User: The target is a DUF2577 domain-containing protein from Bacillota: MADLVEALKQLSAETGAGLNPVIIATGVVVSVDPLKIQIDQKTTLLELMLRLTNAVKDHTTEVVIPPVVDSNGDYSSGTYTITIKNGLKIGESVFMIRDQGGQKYTVIDRT

The starting design is an 87-residue minibinder: SLSELNEKIDEFAEVLIEVKDAGSNVVEIDELLSLIEAIKKDPAADITEDTLEKIAEIFMDIYKDNPDNDDLRNSFTRFYFLAQKQL

Where do they meet?

Reply: Every structure and outcome here is a computed prediction, not an assay result. The site includes target L48 and M49 in a helix, K36 and T43 to L45 in strands, and loop residues Q41, K42, L46 and G102 to K104.

Binder helix 3 sets F59 and M60 against target L48 and pairs E53 with target K36. Helix 4 lays R73, F76, T77, Y80, F81 and Q84 across the site. This design is the first template, meaning the best so far, against which each trial is compared.

User: What happens with F76Y, F81A, K85H and L87S?

Reply: Together they are predicted to diminish binding greatly. In the template, F76 rests on target L46 and L48, and F81 covers target T43, L45 and M49. K85 only grazes the target, while L87 makes a backbone hydrogen bond to target K42. The variant has no reliable pose. Adding a hydroxyl at 76 and removing the ring at 81 could both spoil nonpolar packing.

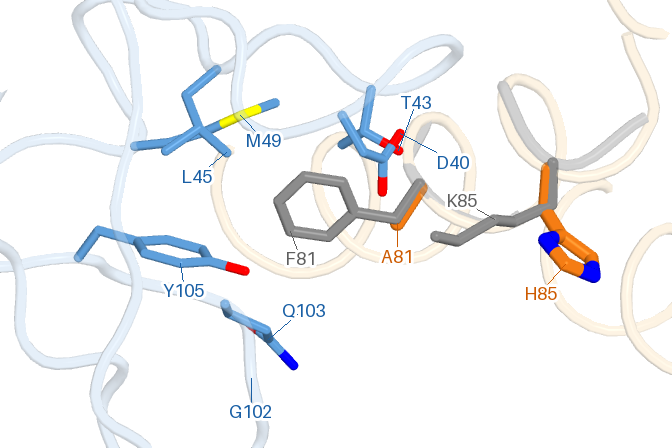
F81A and K85H laid onto the earlier pose near target D40, T43, L45 and M49, with old side chains gray, new ones orange and target residues blue. Each close-up shows one of several predicted models, with close polar atoms joined by dashes; the text follows the consensus of the predictions, so the two can differ.

User: What about F59H, M60E, F76G and Q84K?

Reply: The calculation strongly disfavors them. F59, M60 and F76 surround target L48, and Q84 hydrogen-bonds to the backbone of target T44. No trustworthy placement emerges for the variant. The leucine's greasy neighbors become polar, charged or absent, a plausible cause, though no single mutation can be blamed.

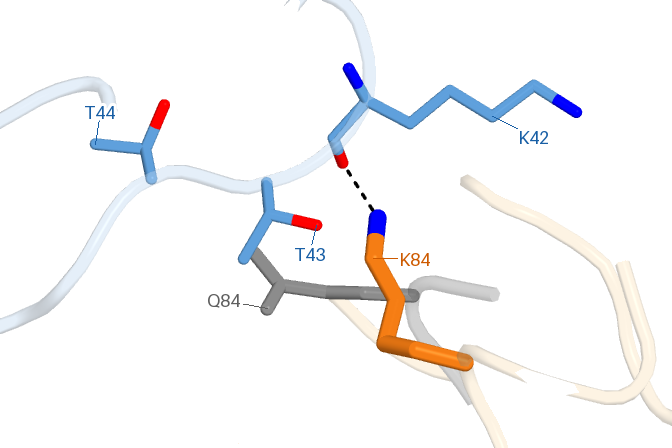
Q84K beside target K42, T43 and T44.

User: And Y80S by itself?

Reply: The predicted effect is strongly negative. Y80, on helix 4, lies against target L46 and M49, and with serine the binder has no dependable pose. A small polar side chain probably cannot replace the ring's broad cover of those hydrophobic residues.

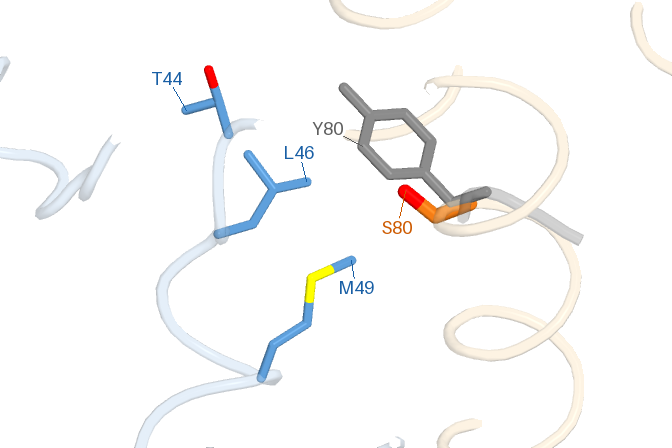
Y80S near target T44, L46 and M49.

User: How does T77Y fare?

Reply: It is computed to be highly unfavorable. T77 nestles against target M49 and Q103, whereas the tyrosine variant cannot be placed with confidence. The likely reading is that this spot on helix 4 lacks room for an aromatic ring.

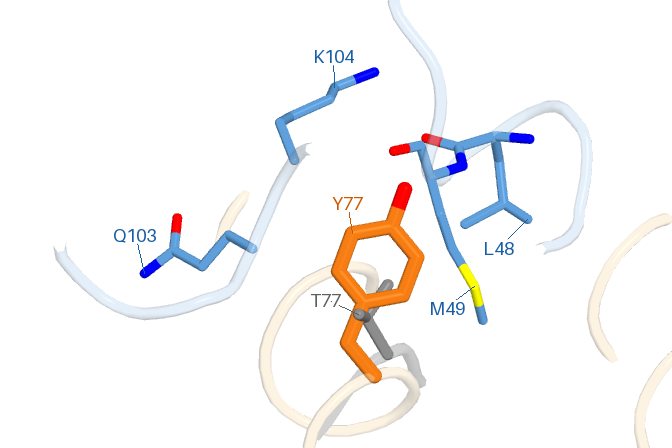
T77Y among target L48, M49, Q103 and K104.

User: What do E53T, F81Y, K85I and L87Q do?

Reply: The modelled interface deteriorates. Threonine cannot keep E53's salt bridge to target K36, and tyrosine adds a hydroxyl where F81 meets target L45 and M49. The other mutations alter the binder's end, near target K42. The pose is uncertain, so these remain possible causes, and the starting design is still the template.

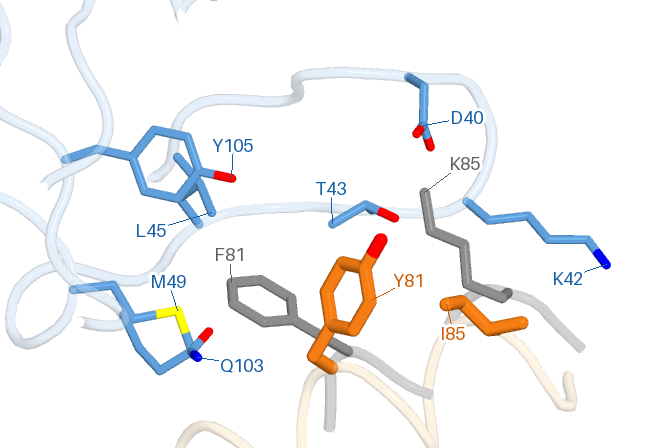
F81Y and K85I near target K42, T43, L45 and M49.

User: What about K85H alone?

Reply: Predicted binding is essentially unchanged. Where lysine only brushes the target, histidine leans on target K42 and hydrogen-bonds to target T43, but binder L87 loses its backbone bond to K42. Gain and loss may cancel. The mutation is not kept, but it seems unlikely to explain the first trial's result.

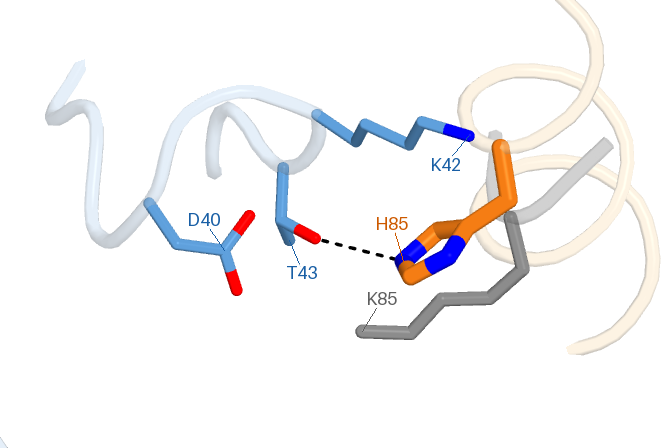
K85H beside target D40, K42 and T43.

User: What does N74Q do?

Reply: It is predicted to boost binding. N74, on helix 4, scarcely reaches target Q103. Glutamine packs against that residue and makes a backbone hydrogen bond to it, while binder R73 gains contact with target K104. The extra methylene plausibly lets a similar amide side chain reach this loop. N74Q enters the template.

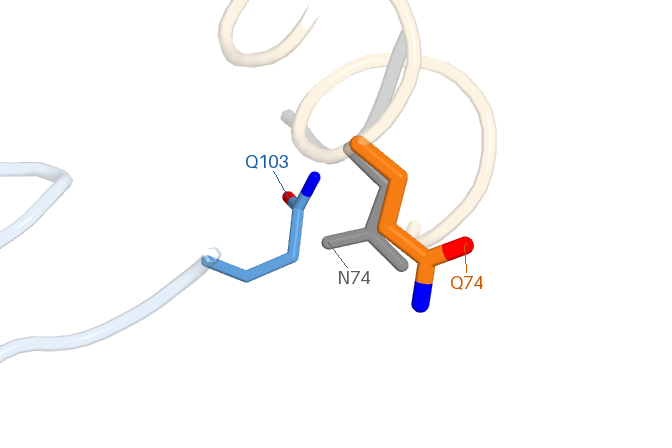
N74Q beside target Q103.

User: What comes of E53Q, R73A, Q84H and K85F?

Reply: The modelled interface deteriorates sharply. In this template, E53 and K85 form salt bridges with target K36 and D40, R73 hydrogen-bonds to target Q103, and Q84 to the backbone of target T44. The variant finds no reliable pose. Disturbing polar contacts all across the site may be too much, even though alanine removes a positive charge near target K104.

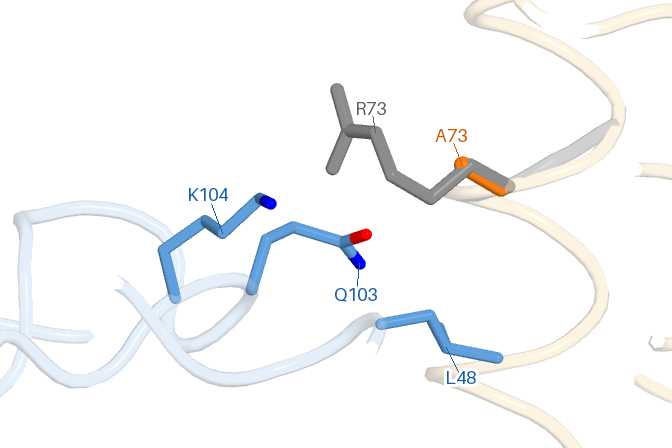
R73A laid onto the earlier pose near target L48, Q103 and K104.

User: And E53F, Q74V, Y80V and F81R?

Reply: This set is disfavored by the calculation. The binder adopts a different pose. F53 meets target I23 and I24 instead of K36, V80 meets target F95 instead of L46 and M49, and R81 leaves the M49 patch for target T111. V74 has no stable partner. Shrinking one ring and replacing another with a charge may undermine the original fit, and the new contacts apparently do not compensate.

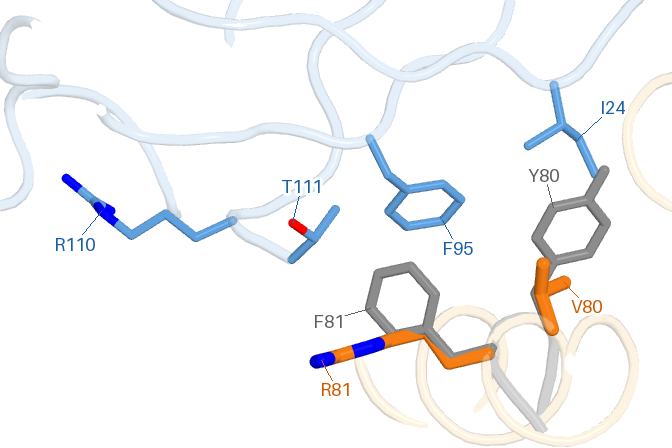
F81R and Y80V near target I24, F95, R110 and T111, with the old binder laid onto the new pose.

User: What does Y80S do now that Q74 is present?

Reply: It is again predicted to diminish binding greatly. The ring that covers target L46 and M49 is gone, and no convincing pose remains. The added contact at target Q103 does not appear to substitute for it.

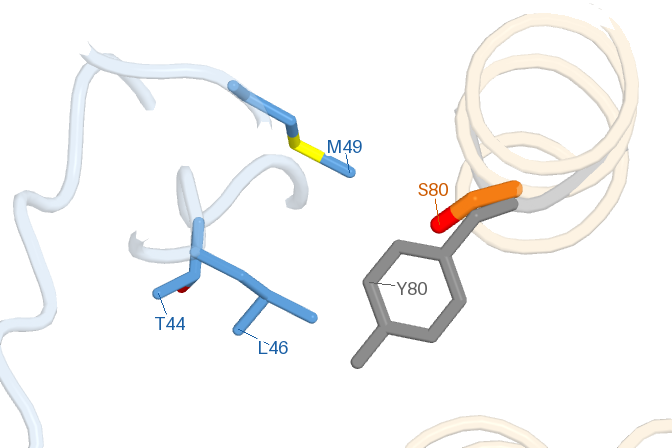
Y80S with target T44, L46 and M49.

User: How about A56G and F81L?

Reply: The predicted effect is positive. Position 56, on helix 3, only skims target L46 before and after. L81 keeps F81's contact with target M49 but gives up T43 and L45. Binder Y63 now packs against target L48, while the salt bridge from E53 to target K36 disappears. Smaller side chains may let the helices settle differently, but the contacts do not clearly explain the gain. Both mutations are carried forward.

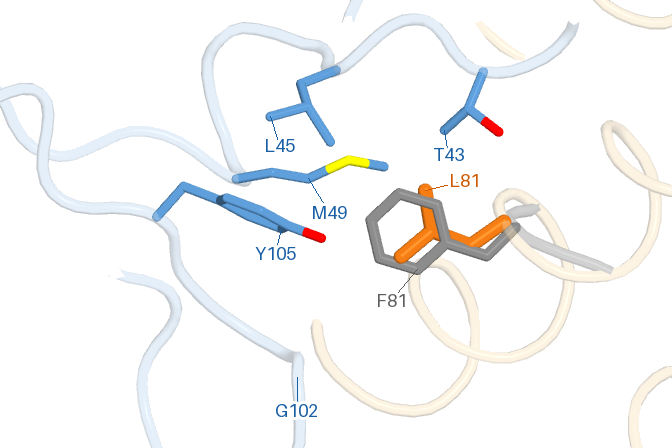
F81L near target T43, L45 and M49.

User: What happens with F76L and Q84H?

Reply: The pair is computed to be very unfavorable. F76 here spans target L46, L48 and M49, and Q84 lies along target T43 and T44, bonding to the latter's backbone. The variant has no credible pose. Leucine may cover too little of the patch, or histidine may miss the hydrogen bond; the trial cannot separate them.

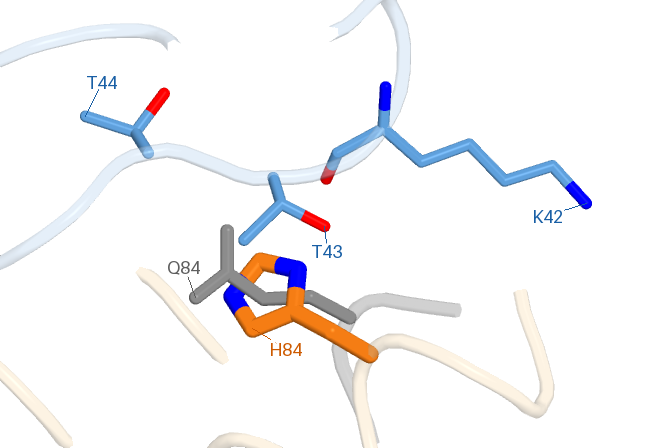
Q84H beside target K42, T43 and T44.

User: What about D30T, E49R, M60T and T77V?

Reply: The modelled interface improves. Binder position 49, on helix 3, goes from having no steady partner to hydrogen-bonding with the backbone of target Q41. V77 keeps threonine's contacts with target M49 and Q103, offering a similar shape with a methyl in place of the hydroxyl. T60 largely withdraws from target L48, and position 30, on helix 2, stays out of the interface.

Elsewhere, E53 regains target K36 and Q74 its backbone bond to target Q103, while F76 loses target M49. Arginine's reach and valine's nonpolar surface are plausible contributors, but neither is isolated. All four mutations join the template.

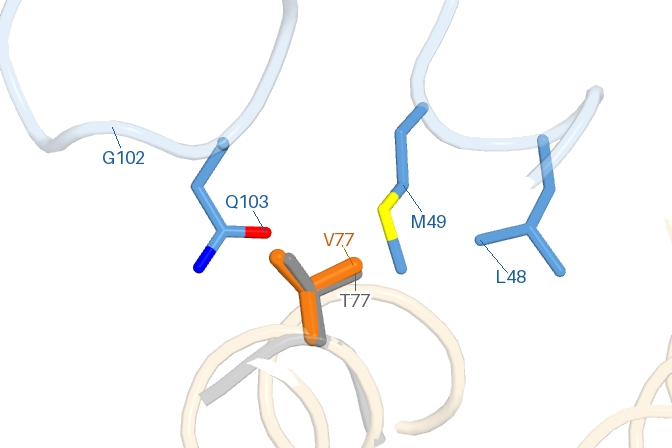
T77V among target L48, M49, G102 and Q103.

User: And E53R, Q74Y, V77L and L81Q?

Reply: They are heavily disfavored by the calculation. In the template, E53 pairs with target K36, Q74 and V77 touch target Q103, and V77 and L81 touch target M49. The variant's placement is unreliable. Charge repulsion at 53, crowding at 74 and 77, and a polar amide at 81 could each contribute.

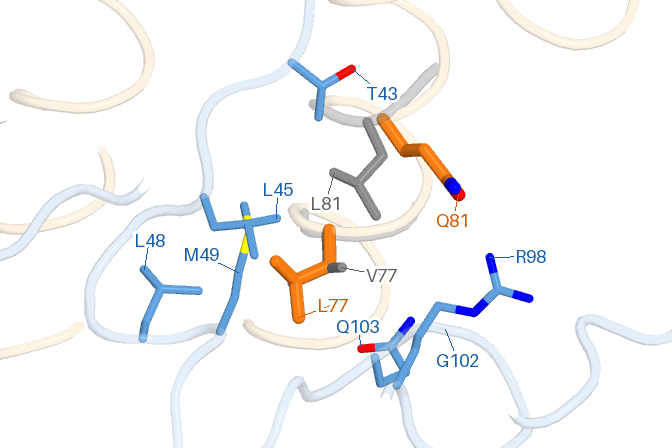
V77L and L81Q laid onto the earlier pose near target L45, L48, M49 and Q103.

User: How does K85R fare?

Reply: The predicted effect is neutral. Arginine keeps lysine's backbone bond to target K42, packs against that residue, and adds a salt bridge to target D40 and a hydrogen bond to target T43. It also brings positive charge close to K42, which may offset the gains. The template keeps K85.

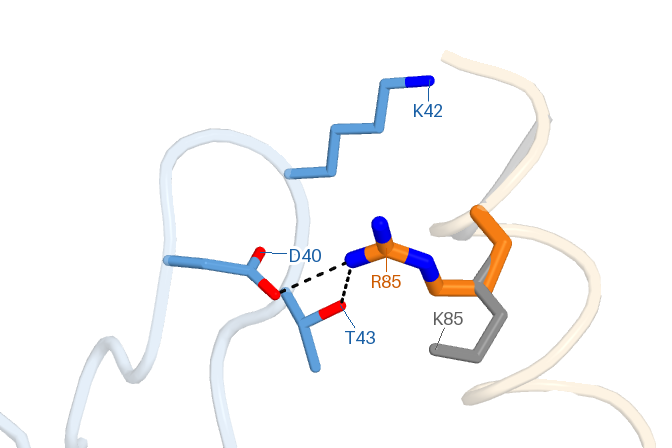
K85R beside target D40, K42 and T43.

User: What do E53K, R73L, Y80E and L87I do?

Reply: They are predicted to diminish binding severely. Lysine reverses the charge facing target K36, leucine cannot make R73's hydrogen bond to target Q103, and glutamate puts a charge where Y80 covers target L46 and M49. L87 bonds to target K42 through its backbone, so that swap may matter less. No firm pose emerges, consistent with the earlier results on removing Y80.

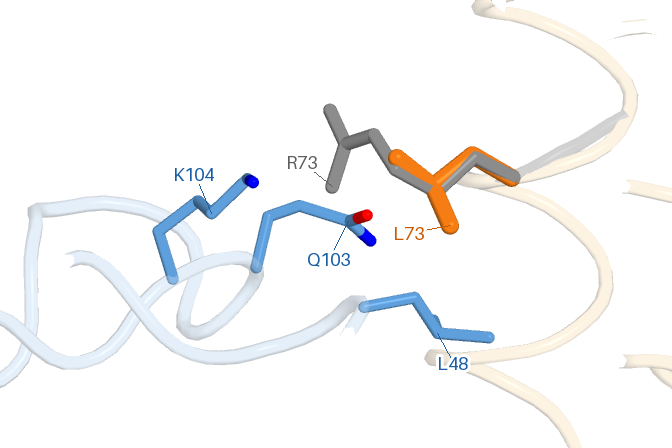
R73L laid onto the earlier pose near target L48, Q103 and K104.

User: What about R49E and V77I?

Reply: The pair is computed to be unfavorable. Returning to glutamate forfeits R49's bond to the backbone of target Q41. I77 keeps target M49 and Q103 and also reaches L48, but binder R73 loses its hydrogen bond to target Q103 and its packing against K104. The lost arginine or the extra bulk could be responsible, and neither mutation is kept.

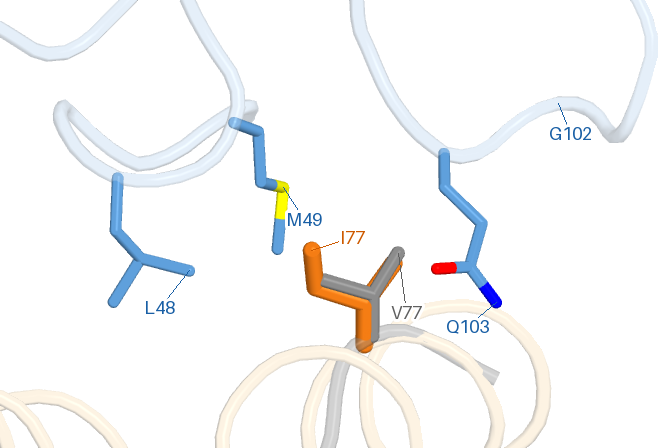
V77I among target L48, M49, G102 and Q103.

User: And L87M?

Reply: Predicted binding stays about the same. Methionine preserves the backbone bond to target K42 and adds some packing against it. A side chain at the very end of the binder may be too mobile for that to count, and the template keeps L87.

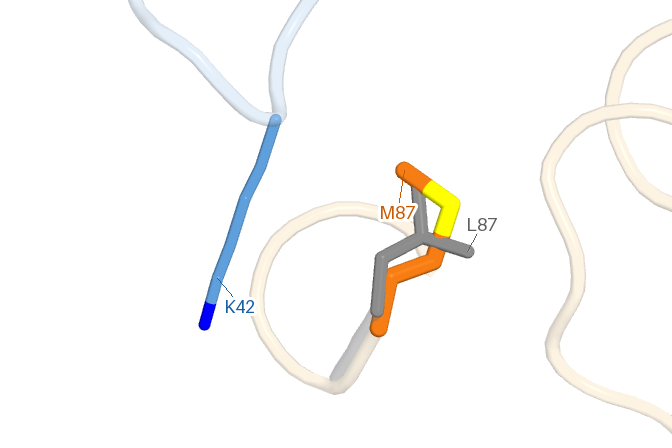
L87M beside target K42.

User: Which design is best overall?

Reply: The one carrying D30T, E49R, A56G, M60T, N74Q, T77V and F81L. The calculation strongly favors it over the start and models its interface with confidence.

Its sequence is: SLSELNEKIDEFAEVLIEVKDAGSNVVEITELLSLIEAIKKDPAADITRDTLEKIGEIFTDIYKDNPDNDDLRQSFVRFYLLAQKQL

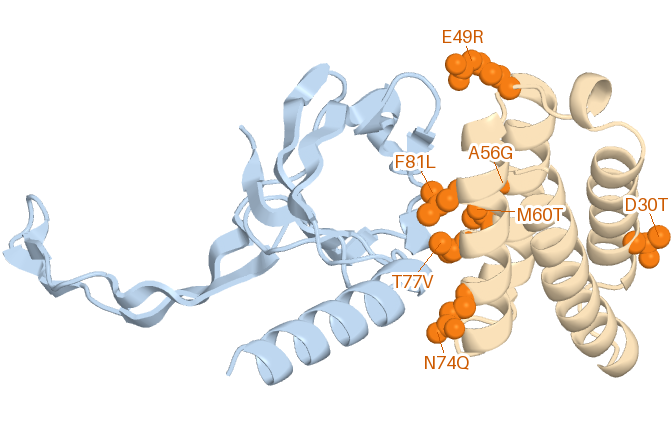
The whole final complex, with the target pale blue, the binder pale orange and side chains that differ from the start as orange spheres.

User: What does this target want from a binder?

Reply: The predictions favor nonpolar cover for target L46, L48 and M49, supplied by binder F59, Y63, F76, V77, Y80 and L81. The clearest evidence is for a large side chain at 80, where tyrosine far outdoes serine, and a compact one at 77, where threonine and valine fit. Leucine at 81 and phenylalanine at 76 have support only from combined mutations.

Around that patch, the predictions favor long polar side chains, most directly Q74 against target Q103. The best design also has R73 at that loop, E53 opposite target K36, and R49 and Q84 bonding to the backbone of target Q41 and T44, though none of these is tested alone. Extra contacts at 85 and 87 bring no computed gain.

The calculations argue against serine at 80 and an aromatic ring at 77. More tentatively, they also warn against burying charges on the hydrophobic patch or placing a positive residue opposite target K36.